# Mutating a minibinder against a Knr4/Smi1-like protein

The target is a bacterial Knr4/Smi1-like domain-containing protein.

Target sequence: MLEFHDCEKNISEQEIREVENKLGVFFPADFKAHYLKWNGGTPNKPIFENPNIDYDYIEIRDFIAVKYVRDFGDDPDFTLEGRAVNEWGKMEVPPDLIPYAFDWGGNYICLQKNSGRIYYYVRDVWSDNISTEANFAKNTILIADSFTEFLSYLHTDPEE

Starting binder: EERIYILYVPEKKVPRFLRFLRRQGIDYEYDPDTGEIVVYNPPESFRKRLRRWEDDGAVKIIEE

Predicted complex (target, then binder):
């Protein structure tokens, strides 16, 4: 069974609506249902593999929590919503992508605004000779058509 | 020129972090008594990753 360990304090539907208002987004129902049950945390099935894409597996480190981040004293900059605003303000993440998890390589797993598609955003490659927009497009990989599909591709790490 | 990094990660994350270092071929030593992870002469791409991790709060870097 897919479970999440070391989750933060549970959040309410109203707290999710506050995040939606702050980010200017309407979260898909499956994404909201997940965060109401598992706010952040570490999945017990940390390996993402989608056989329908030509990309290697992704080792998930953590999901990013809403509102409560106890290891950071609840500093808003480390919440899902605060990180998104900061990354957008710095032009370091495409403005239509909301990071909700990151892997051990330091890259993001993101929910695309409005479509609900799931993208992997590569943060450790940048070409100074092309535009920011071109770099965003080059570094963005569609990995699932929905959050539910994304979760269905998680499996256990065979080396644990 | 030699570059040496002293890193800390949350204790519960140490086993996965060390495995990640091994998979990347990074030369390291771990002292479980102090929690120190010493990384020796990592590649440039890894050094850029360390800075990003520090900014994200994922590691603490004491020395270079």

All structures and effects here come from a prediction model, and none is confirmed by experiment.

## Step 1: R49K

R49K, in helix 2, leaves predicted binding about unchanged. Lysine keeps the positive charge, and the model cannot place the binder reliably with either residue. The starting design remains the template, the best design so far and the base for the next mutation.

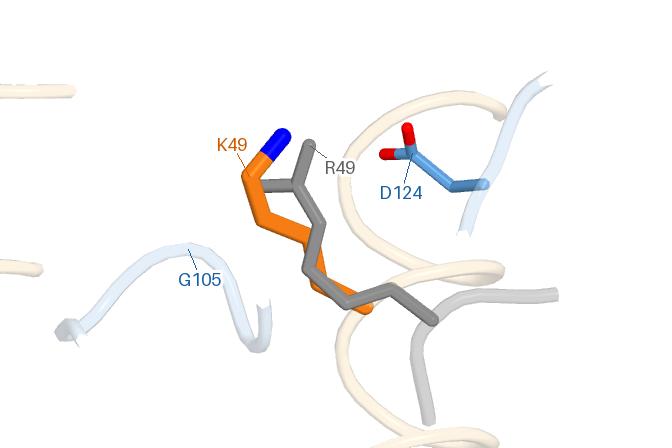
R49K near target G105 and D124, with the old side chain gray, the new one orange and target residues blue. In every panel, a dashed line is a polar contact in that particular model; the text goes by what most predictions agree on, which may be fewer bonds.

## Step 2: R49I+R52E

R49I+R52E ranks lower and is dropped. The helix 2 arginines give way to a branched hydrophobic residue and an acid, but neither design docks convincingly, so contacts cannot explain the decline.

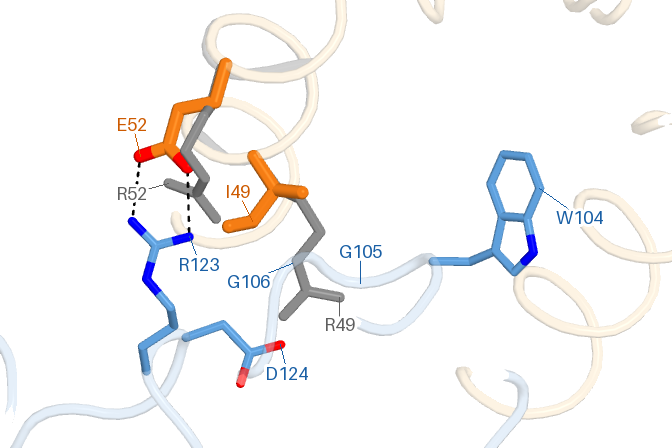
R49I+R52E with target W104, G105, G106, R123 and D124, the old binder superimposed on the new pose.

## Step 3: K13Q

K13Q is predicted to weaken binding. It removes a positive charge from helix 1, but the binder's placement is still too uncertain to interpret. The template keeps K13.

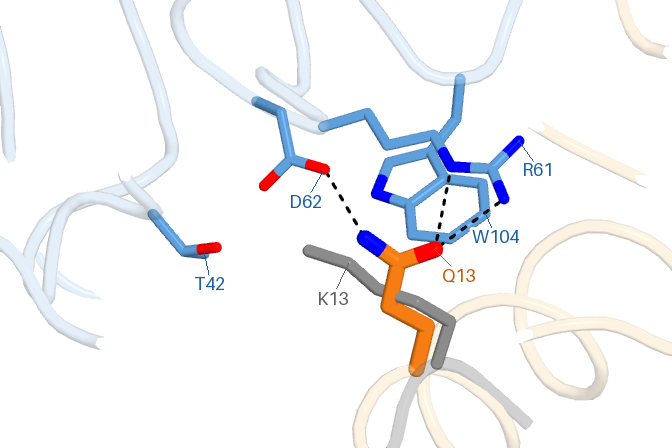
K13Q with target T42, R61, D62 and W104.

## Step 4: R16G+R52N

R16G+R52N is predicted to strengthen binding and becomes the template. The binder now settles into a defined pose. In helix 2, N52 hydrogen-bonds to the backbone of target G106 and rests against target R123. In helix 1, G16 only grazes target E59 and W104.

Removing the long arginines may let the helices approach, and the neutral amide may avoid repulsion from target R123. Neither mutation can be credited alone.

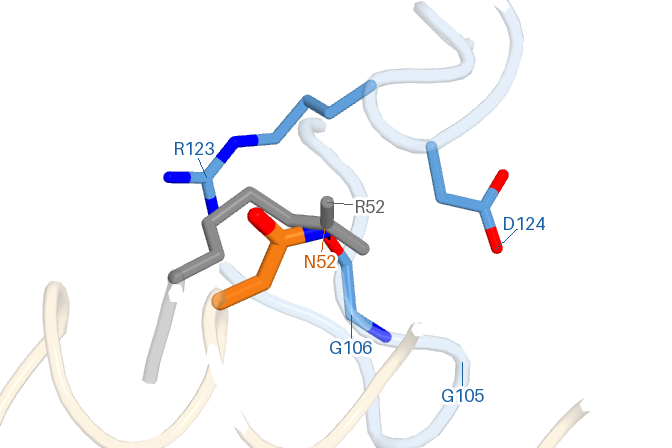
R52N with target G105, G106, R123 and D124.

## Step 5: K12H+G57Y

K12H+G57Y ranks far lower, so the template stands. The defined pose disappears. In the template, K12 in helix 1 forms a salt bridge with target D71, which a mostly neutral histidine would struggle to keep. Binder G57 sits in a loop, just brushing target F72 and F78, where tyrosine may crowd the interface or strain the turn. Either change could be responsible.

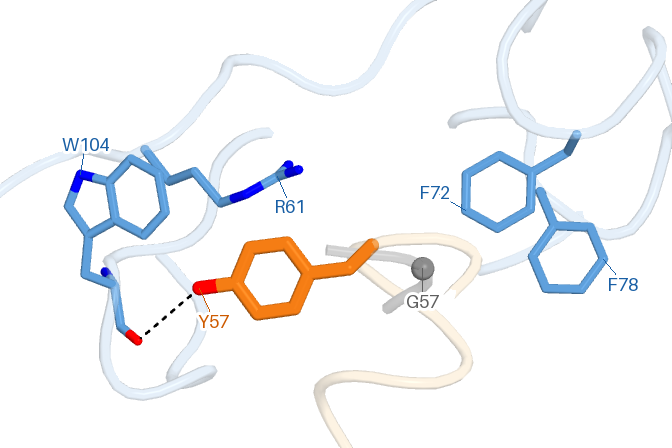
G57Y with target R61, F72, F78 and W104.

## Step 6: F20M+A58M

Predicted binding is reduced by F20M+A58M, and the pair is discarded. M20 in helix 1 lies against target W104 as phenylalanine does, while M58 in the loop keeps target R61 and also reaches W104.

Binder R23 gains a salt bridge to target E59, but hydrogen bonds from binder R49 to target G105 and binder D55 to target R83 are lost. The methionines may shift the binder at the expense of helix 2.

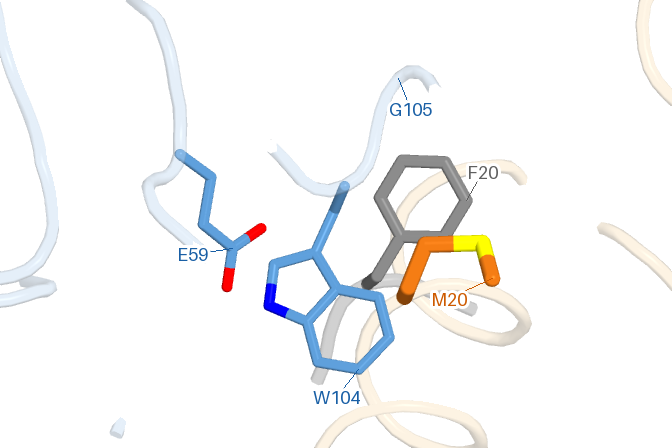
F20M with target E59, W104 and G105.

## Step 7: D55Y

D55Y is predicted to strengthen binding greatly and joins the template. The old aspartate in helix 2 forms salt bridges with target R83 and R123, but also sits close to the target acids D77 and E87. Tyrosine keeps the backbone hydrogen bond to target R83, packs against that residue and hydrogen-bonds to target K90.

Relief of charge repulsion, together with the new packing, probably outweighs the lost salt bridges, including that of binder D56 with target R61. Helix 1 adjusts too, as binder K13 bonds to the backbone of target R61 and binder R23 pairs with target E59.

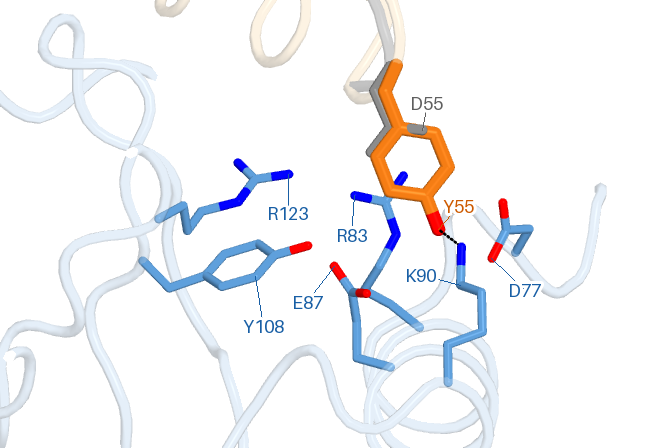
D55Y with target D77, R83, E87, K90, Y108 and R123.

## Step 8: K13F+F20H

K13F+F20H, both in helix 1, improves predicted binding and is carried forward. Position 13 gives up a hydrogen bond to target T42 and a salt bridge to target D62, and its new ring nestles among target R61, D62, F72 and W104. H20 keeps a ring against target W104 and adds a hydrogen bond to target E59.

Phenylalanine plausibly suits the partly aromatic pocket, and histidine the boundary between a tryptophan and an acid, though their shares are not separated. Binder K12 also regains its salt bridge to target D71.

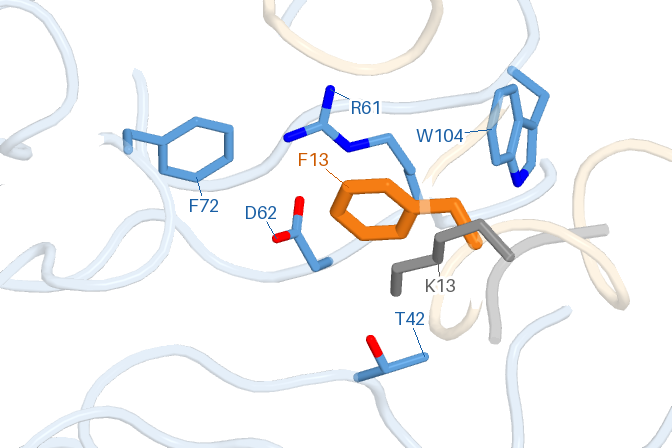
K13F with target T42, R61, D62, F72 and W104.

## Step 9: K12R+F46V

K12R+F46V is predicted to be very harmful and is not kept. R12 preserves the salt bridge to target D71 but lies near the like charge of target R70. Position 46 in helix 2 has no lasting target contact with either side chain, so valine may instead disturb the binder's own packing.

Binder F13 loses target F72, and binder R19 slips off target P46 and I47. This suggests that helix 1 moves, without showing which mutation moves it.

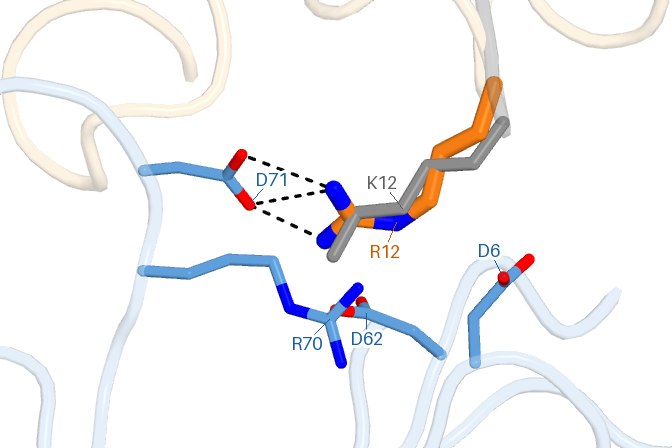
K12R with target D6, D62, R70 and D71.

## Step 10: P10H+R49A

P10H+R49A ranks lower, leaving the template as it is. H10, in a loop, makes a new contact with target D71. In helix 2, R49 rests on target G105, whereas alanine only skims target W104, G105 and G106. Binder W53 also loses its hydrogen bond to the backbone of target W104. A looser fit on this target loop may be the cost, though losing the rigid proline could also matter.

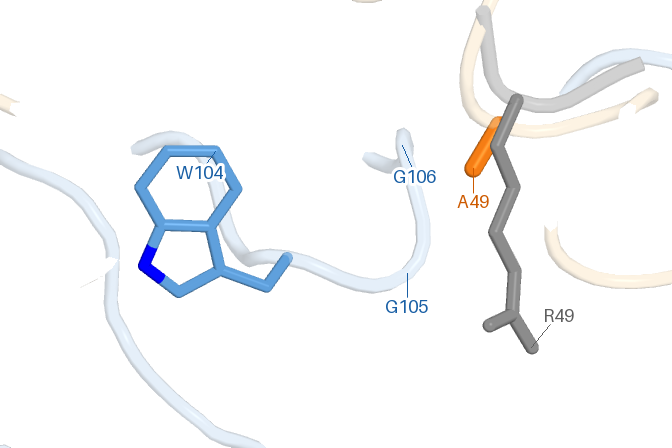
R49A with target W104, G105 and G106.

## Step 11: F17L+A58V

F17L+A58V is predicted to weaken binding and is set aside. L17 in helix 1 still meets target W104. Binder A58 touches both R61 and W104 of the target, while valine keeps only R61, and binder Y55 loses a hydrogen bond to target D77. A branched side chain may fit this loop poorly, but this pair alone cannot establish that.

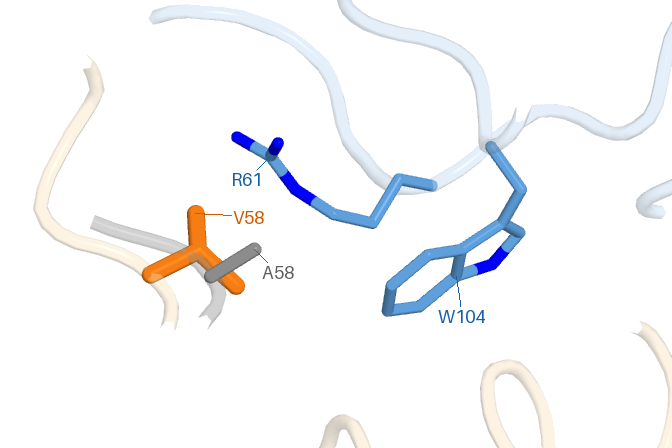
A58V with target R61 and W104.

## Step 12: Q24I

Q24I reduces predicted binding, so glutamine stays. Q24 in helix 1 has only a glancing contact with target Y57, and isoleucine makes no consistent contact. Farther away, binder F13 loses target F72 and binder R19 loses target P46 and I47. The local contacts explain little, and the effect may be indirect.

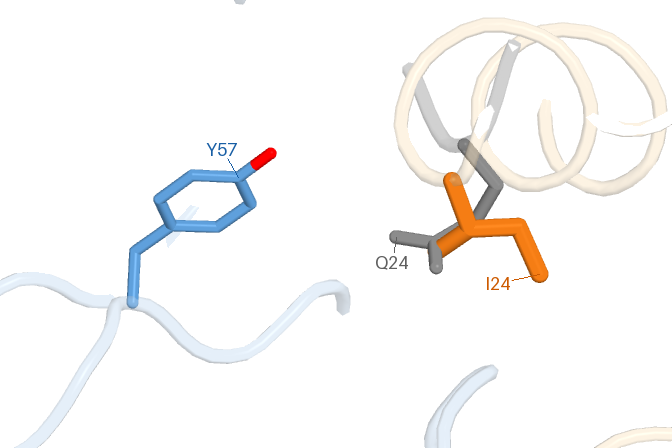
Q24I with target Y57.

## Step 13: F17L+R49A

F17L+R49A ranks far lower and is dropped. L17 still contacts target W104, and here A49 retains the contact with target G105, so the mutated sites do not explain the size of the fall. The losses lie along helix 1, where binder K12, F13 and R19 stop packing against target D71, F72 and I47, respectively.

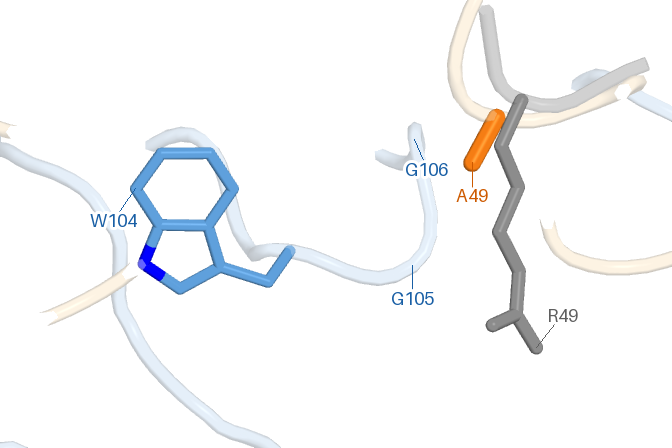
R49A beside target W104, G105 and G106.

## Step 14: F17L

F17L alone is predicted to be harmless, ranking about level with the template, which keeps F17. Both side chains lie against target W104, so hydrophobic bulk without a ring seems sufficient here. This points to A58V in step 11 and R49A in step 13 as the damaging mutations, at least alongside L17.

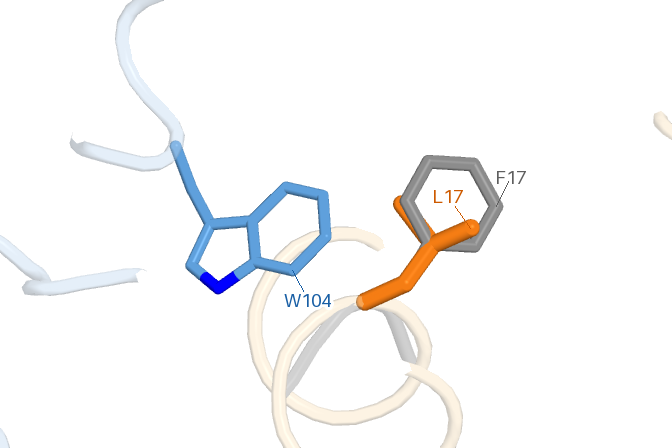
F17L with target W104.

## Step 15: Y55S+A58Y

Predicted binding is sharply reduced by Y55S+A58Y, and neither mutation is kept. Serine loses the tyrosine's hydrogen bonds to target D77, R83 and K90, and scarcely reaches target F78. Y58 packs against target R61, F72 and F102 and hydrogen-bonds to target D62, while binder F13 loses its hold on that same D62 and F72. The new ring may compete with F13 just as helix 2 loses an anchor.

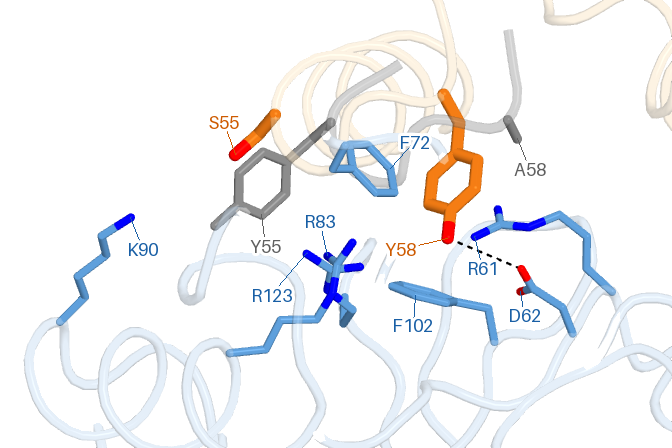
Y55S+A58Y with target R61, D62, F72, R83, K90, F102 and R123.

## Step 16: R19A+A58L

R19A+A58L is predicted to weaken binding greatly, and the template is retained. R19 in helix 1 forms salt bridges with target E59, D157 and E160 and lies along target P46 and I47. Alanine keeps only a faint contact with target E160. L58 holds target R61 but loses target W104. Leaving the acidic patch without this arginine is a likely cost, although leucine may contribute.

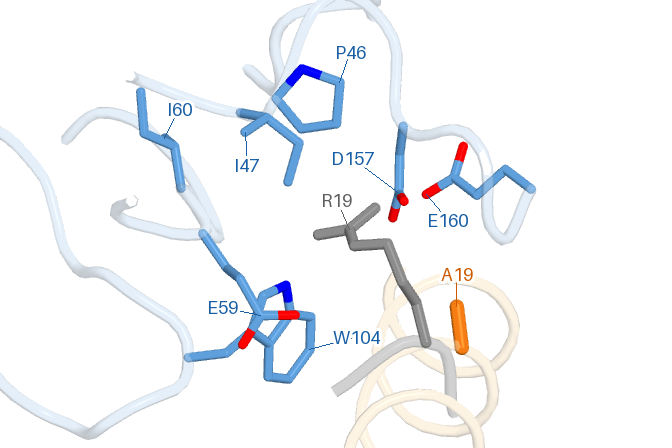
R19A with target P46, I47, E59, D157 and E160.

## The final design

The best design is the template from step 8, carrying K13F+R16G+F20H+R52N+D55Y. It ranks far higher than the start, and its interface is predicted with confidence.

Final binder: EERIYILYVPEKFVPGFLRHLRRQGIDYEYDPDTGEIVVYNPPESFRKRLRNWEYDGAVKIIEE

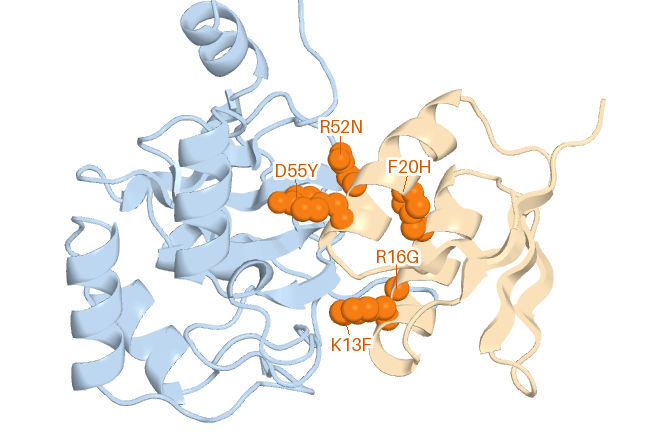
The final complex, with the target pale blue, the binder pale orange and side chains that differ from the start as orange spheres.

## What the predictions favor

The predictions favor a binder that surrounds target W104, here with F13, F17, H20, W53 and A58. On helix 1, an aromatic ring at 13 and a hydrogen-bonding ring at 20 are favored as a pair, while 17 accepts phenylalanine or leucine. Basic residues meet the flanking acids: binder K12 pairs with target D71, and binder R19 and R23 with the patch around target D157.

On helix 2, the clearest single gain is tyrosine at 55, whose neutral, polar ring appears to suit the mixed charges of target D77, R83 and K90. Asparagine at 52, favored together with glycine at 16, bonds to the target backbone, as does binder W53. Binder D56 supplies an acid for target R83 and R123.

The predictions argue against aspartate at 55, alanine at 49 and isoleucine at 24. Every design with a larger residue at 58 ranks lower, as do those replacing binder P10, K12, R19, F46, Y55 or G57, although all of these changes come in pairs. A new local contact is worth little if others are lost, and every lower-ranking variant of the final design loses the packing of binder F13 against target F72.